Student: The target is a bacterial FHA domain-containing protein: MWTLVVRKSPSLRAGAAFSFSTGAHALAGRAPETDIHLDDTFVSSKHALFEATPAGLQVEDLRSTNGTQVNGADISGARVLLPGDRVEIGDTVFEVEVR

The starting nanobody, numbered sequentially, is: EVQLQASGGGLVQAGGSLRLSCAASGSSGDVISVAWYRQSPGKERELVAKSNLFRPLPADSVKGRFTISNDAAKNTVDLQMNSLKPEDTAVYYCNAKFKDPDEDEPMFLFVWGQGTQVTVSS

Structure prediction before any mutation:
Amino acid sequence: MWTLVVRKSPSLRAGAAFSFSTGAHALAGRAPETDIHLDDTFVSSKHALFEATPAGLQVEDLRSTNGTQVNGADISGARVLLPGDRVEIGDTVFEVEVR
Amino acid sequence: EVQLQASGGGLVQAGGSLRLSCAASGSSGDVISVAWYRQSPGKERELVAKSNLFRPLPADSVKGRFTISNDAAKNTVDLQMNSLKPEDTAVYYCNAKFKDPDEDEPMFLFVWGQGTQVTVSS
């Protein structure tokens, strides 16, 4: 099961985990209606979308102001993630695991 | 394995109403929130409404027309859609966030269900 583990965040507890059943998705952003709420001024209201697709866990940057980084590099649109990848949204860092 | 099923779609005239239901099956932790999404052909998926433990959070495009409620008798989270417009035509589906109630470290699970078609004719 694809899992995001918080490594560092101004608002989420380190070690917090978000697991995805097949086909599930979660919107990450600063807006309170998002599924992964990031209380961080560097995060756009609707910043990025995580989706567990048949090809794997995917992150899509939703044209955020400050971008989404995977392993330190800005992504353009969507990126399929691998175990051990680190996703940065504002000051929050997730690590990708398969549990 | 937790699975969700969205139901209640169909064909309705503009100005009409529909009630969609989201039901969970399988073993899960506590429900934190349910989110309703929709997707029309050729468009990006849109968050329509979200319910967390304390209050609904509807999207601006449907504000005042759509209401999330819990139906304890059916054990579902429902989306009441009123004053439907042709632009509301889409596949509607639900996504849910669960939490293990006994974990010292937060552990959350996202689950989705197959969608239900809503078609609004003029």
């Amino acid at each position: 099961m694809w899992t995001l583990v918080v490594r560092k965040s101004p608002s989420l507890r380190a070690g917090a985990a978000f697991s995805f059943s097949t086909g599930a998705h979660a919107l990450a952003g600063r807006a309170p209606e998002t599924d992964i709420h990031l209380d961080d001024t560097f995060v756009s209201s609707k910043h990025a979308l995580f989706e567990a697709t048949p090809a794997g866990l995917q992150v899509e940057d939703l044209r955020s102001t400050n971008g989404t980084q995977v392993n330190g590099a800005d992504i353009s649109g969507a990126r399929v993630l691998l175990p051990g990848d680190r996703v940065e949204i504002g000051d929050t860092v997730f690590e990708v695991e398969v549990r | 394995e937790v699975q969700l099923q969205a139901s209640g779609g169909g064909l309705v005239q503009a100005g009409g109403s529909l009630r969609l239901s989201c039901a969970a099956s399988g073993s899960s932790g506590d429900v934190i929130s349910v989110a309703w999404y929709r997707q029309s052909p050729g468009k990006e998926r849109e968050l329509v409404a979200k319910s967390n433990l304390f209050r609904p959070l509807p999207a601006d495009s449907v504000k005042g027309r759509f209401t999330i409620s819990n139906d304890a008798a059916k054990n579902t989270v429902d989306l009441q859609m009123n004053s439907l417009k042709p632009e509301d035509t889409a596949v509607y589906y639900c996504n849910a966030k669960f939490k293990d109630p006994d974990e010292d470290e937060p552990m959350f699970l996202f689950v989705w269900g197959q969608g239900t078609q809503v078609t609004v004719s003029s």

Tutor: All structures here are predicted, and each effect comes from comparing computed interfaces rather than from measurement.

Student: Trial 1 changes the nanobody's L to V at position 57 and V to A at position 111. What happens?

Tutor: L57, in CDR2, rests against target E33, while V111, in CDR3, grazes target S21 and A24. The predicted effect is negative, with no reliable pose. Both side chains shrink, perhaps loosening the fit.

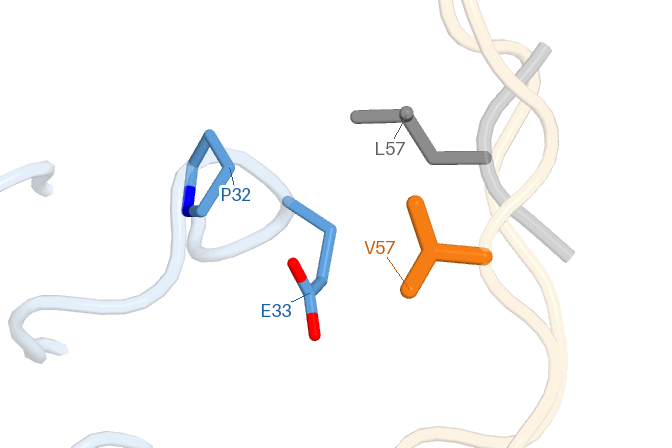
L to V at position 57 near target P32 and E33, with the old side chain gray, the new orange and the target blue. Throughout, dashed lines are the polar contacts of just the one model drawn; the text goes by what most predictions agree on, which may be fewer bonds.

Student: What about trial 2: A to N at position 35, P to M at 106 and F to L at 108?

Tutor: A35, in CDR1, brushes target D35. In CDR3, P106 contacts target R13 and A16 and pairs backbones with A17; F108 pairs with target A17 and S19 and leans on F18. The prediction is negative, and placement becomes uncertain. The backbone pairing may be disturbed.

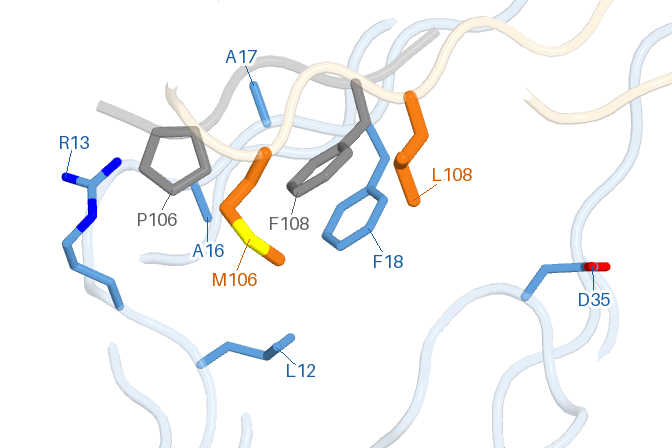
F to L at 108 and P to M at 106, near target R13, A16, A17 and F18.

Student: And trial 3, L to I at position 109 with F to K at 110?

Tutor: In CDR3, L109 touches target M1 and S19. F110 nestles among target F18, F20, A26, D35 and I36, its backbone hydrogen-bonding to S19 and S21. The effect is negative, without a dependable pose. Lysine's charge probably suits this largely hydrophobic pocket poorly.

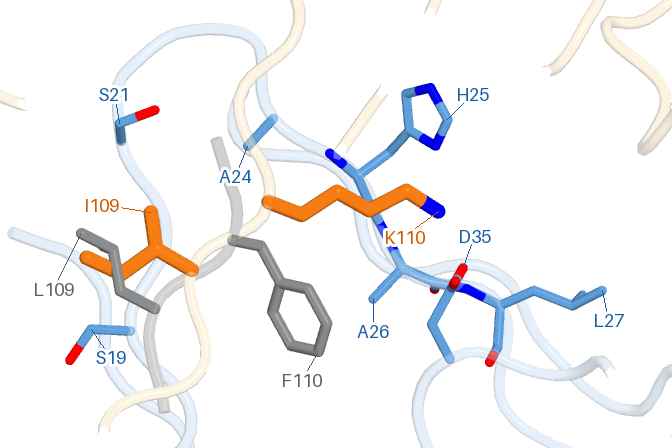
F to K at 110 and L to I at 109, overlaid on the earlier pose near target S19, A26 and D35.

Student: Trial 4 pairs P to N at position 106 with F to G at 110. How does it fare?

Tutor: P106 lies against target A16, and F110 fills the pocket. This comes out negative, with no settled pose. Glycine would leave the pocket empty, and both mutations probably loosen the loop.

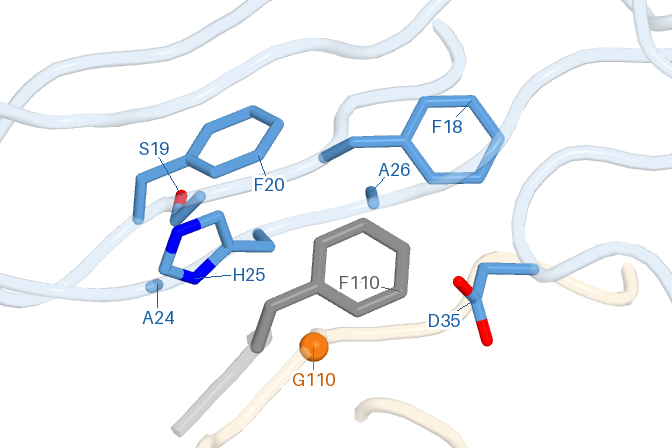
F to G at 110, near target F18, F20 and A26.

Student: What about trial 5, L to V at position 57 with F to Q at 110?

Tutor: The original residues touch target E33 and the pocket, respectively. Again the predicted effect is negative and the pose uncertain. Glutamine's polar amide is probably a poor substitute for the ring.

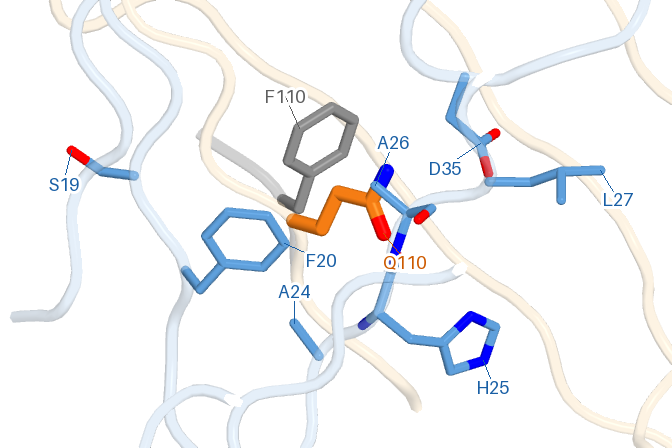
F to Q at 110, overlaid on the earlier pose near target F20, A26 and D35.

Student: And trial 6, D to H at position 104 with F to N at 108?

Tutor: The backbone of D104, in CDR3, hydrogen-bonds to target R13, and F108 covers target F18. The result is negative, with no convincing placement. Losing the aromatic pairing may contribute.

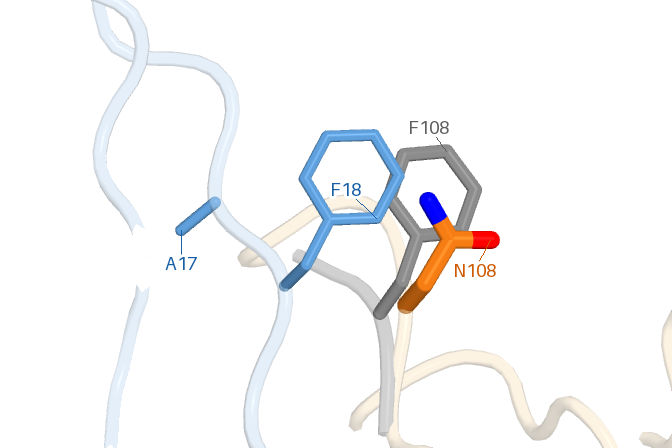
F to N at 108, beside target A17 and F18.

Student: Trial 7 makes N to S at position 95 and F to L at 108. What follows?

Tutor: N95, in CDR3, packs against target H25 and hydrogen-bonds to its backbone; F108 meets target F18. The effect is negative and no clear pose emerges, so the start remains the incumbent. Both replacements may offer too little surface.

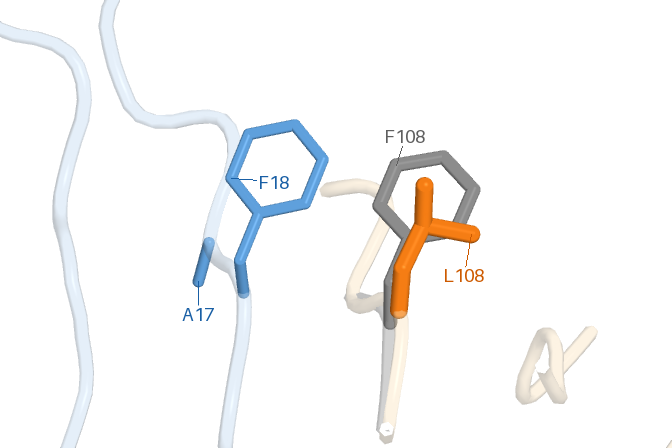
F to L at 108, beside target A17 and F18.

Student: And trial 8, N to Y at position 95 with F to Y at 108?

Tutor: These are the same residues, facing target H25 and F18. The predicted effect is strongly positive, making this the incumbent. Y95 keeps the H25 contacts and reaches target A24, Y108 preserves its predecessor's contacts, and V111 settles onto target S21. Nanobody framework residues Y37 and R45 leave target H25, and Y37 releases target D35. The broader ring at 95 plausibly helps, but neither mutation is isolated.

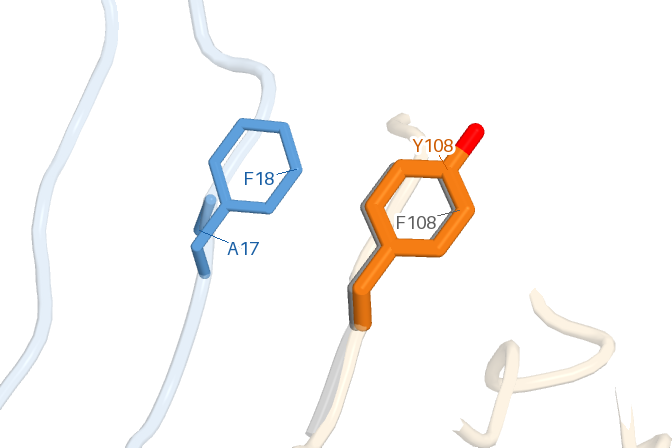
F to Y at 108, beside target A17 and F18.

Student: What about trial 9: Y to I at position 95, Y to S at 108 and F to S at 110?

Tutor: These rings contact target H25, F18 and the pocket, respectively. The effect is strongly negative, with no trustworthy pose. Removing all three probably strips away the central packing.

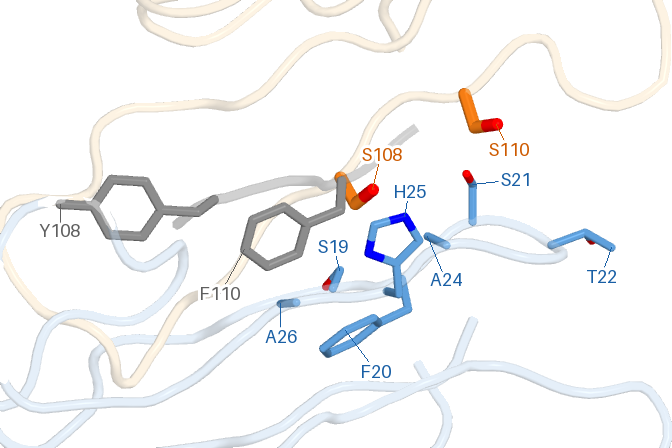
F to S at 110 and Y to S at 108, overlaid on the earlier pose near target S19, F20 and A26.

Student: And trial 10, L to Y at position 109 with F to D at 110?

Tutor: L109 sits against target M1 and S19, beside the pocketed F110. A large negative effect follows, and the pose is unresolved. Aspartate would bury a charge near target D35, likely adding repulsion.

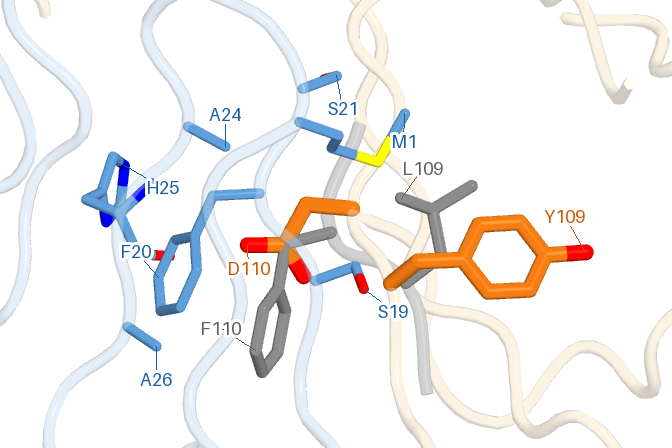
F to D at 110 and L to Y at 109, overlaid on the earlier pose near target M1, S19 and F20.

Student: Trial 11 combines R to K at position 55 with F to D at 110. What happens?

Tutor: R55, in CDR2, has no consistent target contact, whereas F110 occupies the pocket. The prediction is strongly negative, again without a firm pose. With so conservative a partner mutation, aspartate is the likelier cause.

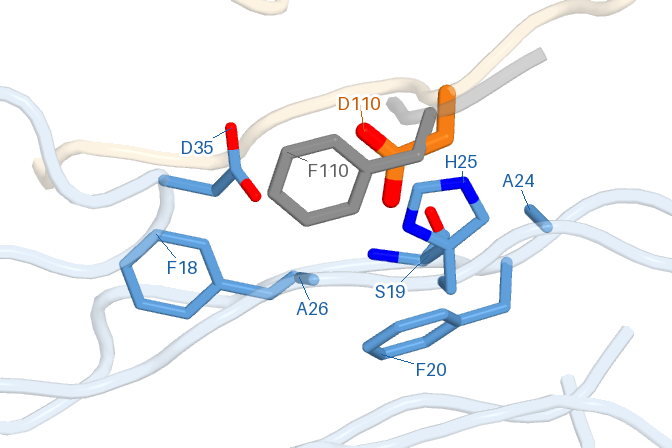
F to D at 110, overlaid on the earlier pose near target F18, F20 and D35.

Student: What about trial 12, R to Y at position 55 with E to L at 105?

Tutor: R55 makes no lasting contact, and E105, in CDR3, skims target G15. The effect is positive, so both mutations enter the incumbent. L105 packs against target R13 and G15, M107 gains target A17, and Y55 has no steady partner. Extra nonpolar packing may explain it.

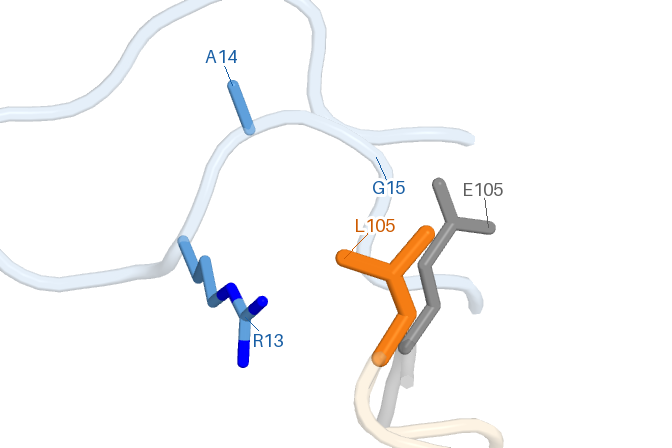
E to L at 105, near target R13, A14 and G15.

Student: And trial 13: P to K at position 56, K to I at 97 and M to I at 107?

Tutor: P56, in CDR2, lacks a steady contact. In CDR3, K97 hydrogen-bonds to target D35's backbone and M107 rests on target A17. The predicted effect is negative. K56 finds no partner, I97 trades the bond for packing, and I107 only grazes target A17 and R99. Y55 gains target P32, but V111 loses target S21. The losses may outweigh the gains.

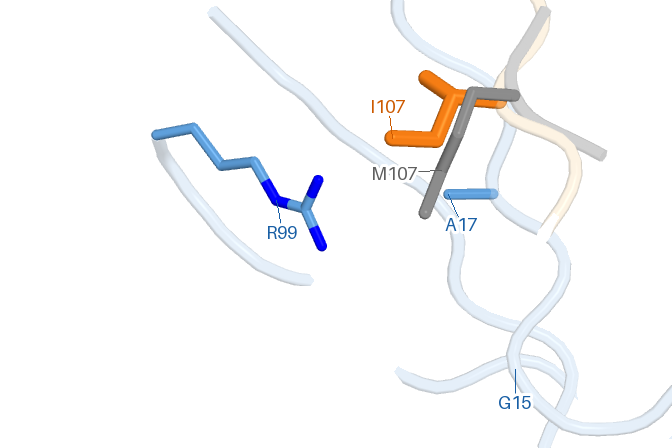
M to I at 107, near target G15, A17 and R99.

Student: Trial 14 brings L to H at position 105 and Y to W at 108. How does it fare?

Tutor: L105 touches target R13 and G15, and Y108 lies on target F18. This is negative. W108 keeps the contacts, but H105 retains only G15 and M107 leaves target A17. Thinner packing there may be responsible.

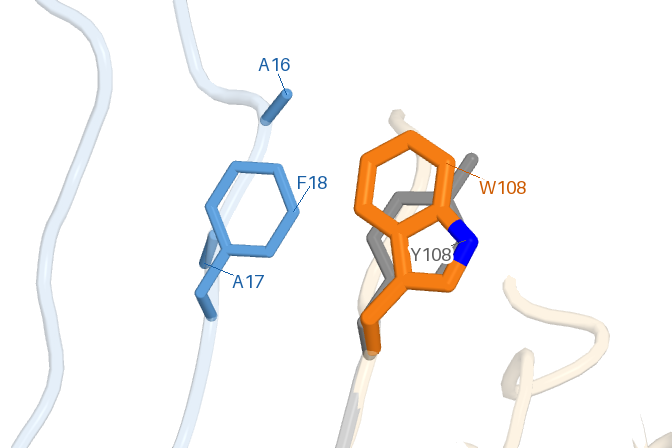
Y to W at 108, near target A16, A17 and F18.

Student: And trial 15, Y to Q at position 108 with F to Q at 110?

Tutor: Both rings press against target F18. The effect is strongly negative, with no credible placement. Flexible amides presumably cannot replace that hydrophobic cluster.

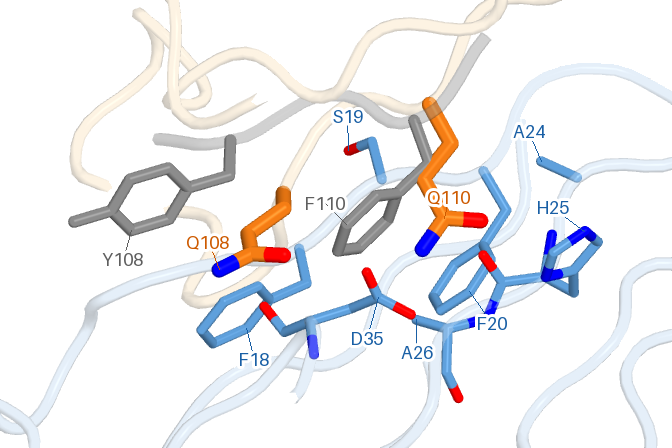
F to Q at 110 and Y to Q at 108, overlaid on the earlier pose near target F18, F20 and A26.

Student: What about trial 16: F to L at position 98, P to E at 106 and M to I at 107?

Tutor: F98, in CDR3, has no regular contact. P106 touches target R13, A16 and A17, and M107 meets A17. The prediction is positive, and the incumbent takes all three. L98 stays out of contact, E106 keeps A16 and the A17 backbone bond but loses R13, I107 merely brushes A17, and L105 leaves target G15. These contacts do not explain the gain.

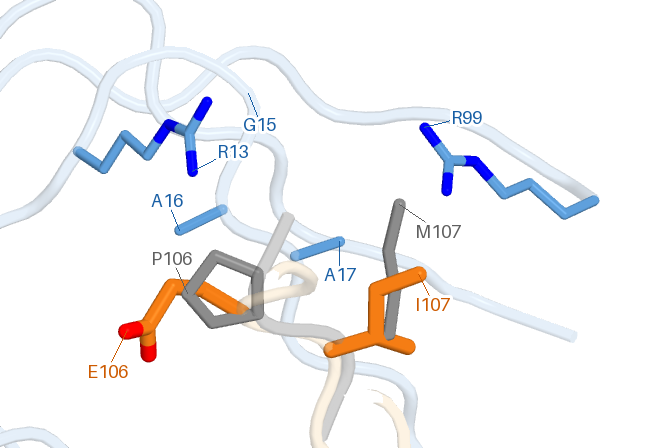
P to E at 106 and M to I at 107, near target R13, A16 and A17.

Student: And trial 17, P to K at position 56 with K to I at 97?

Tutor: P56 has no stable partner, while K97 bonds to target D35's backbone. The effect is essentially neutral, so the incumbent stays. K56 gains nothing and I97 packs against D35. That hydrogen bond seems replaceable here, which weakens it as an explanation for trial 13.

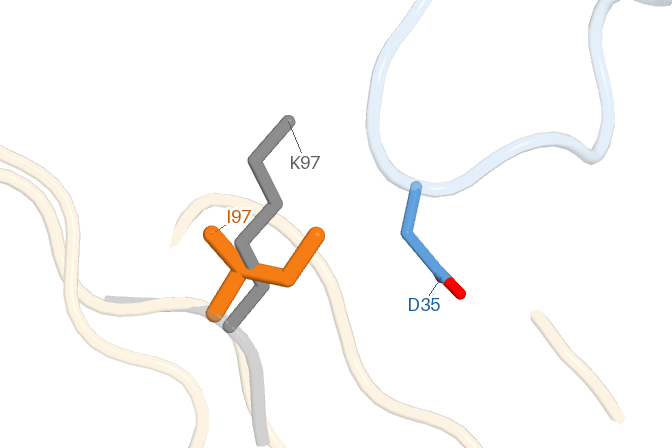
K to I at 97, beside target D35.

Student: Trial 18 makes F to Y at position 54 and Y to V at 108. What follows?

Tutor: F54, in CDR2, now contacts target A31, E33 and K46, and Y108 covers target F18. The predicted effect is strongly negative. Y54 loses E33, while V108 retains the backbone bonds and F18 contact. Either the added hydroxyl or valine's smaller surface could be responsible.

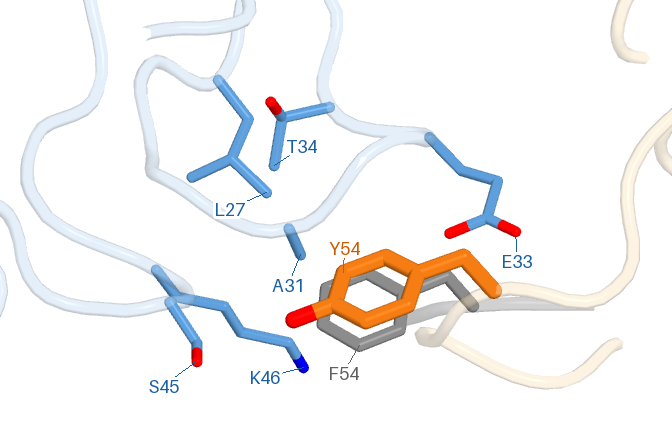
F to Y at 54, near target A31, E33 and K46.

Student: Which design is best overall, and what does this target want?

Tutor: The best is trial 16's, which also carries the mutations of trials 8 and 12 and is predicted to be far better than the start: EVQLQASGGGLVQAGGSLRLSCAASGSSGDVISVAWYRQSPGKERELVAKSNLFYPLPADSVKGRFTISNDAAKNTVDLQMNSLKPEDTAVYYCYAKLKDPDEDLEIYLFVWGQGTQVTVSS

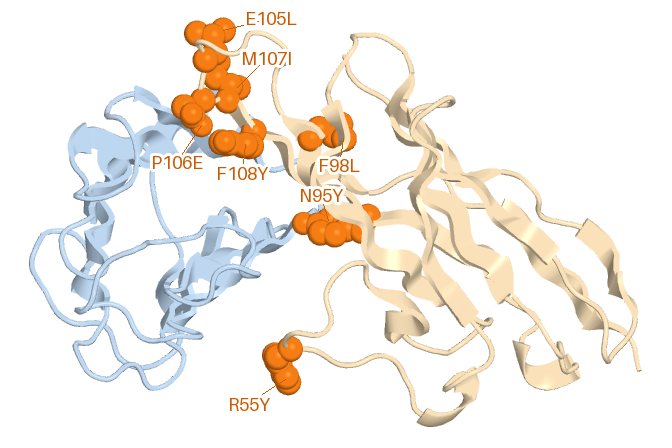
The final complex, with the target pale blue, the nanobody pale orange and mutated side chains as orange spheres.

Tutor: The predictions favor a CDR3 whose backbone, at positions 106, 108 and 110, pairs with target A17, S19 and S21. They favor F110 in the hydrophobic pocket, tyrosine at 108 against target F18, tyrosine at 95 over target A24 and H25, and nonpolar L109 against target M1 and S19. Around this core, framework W112 meets target G23, while CDR2's N52 hydrogen-bonds to target E33's backbone, F54 covers target A31, E33 and K46, and Y55 now reaches K46 too.

Positions 56, 97 and 106 appear more tolerant. The predictions disfavor glycine, polar or charged residues at 110 and non-aromatic ones at 108, although every such mutation comes with others, so these preferences remain inferences.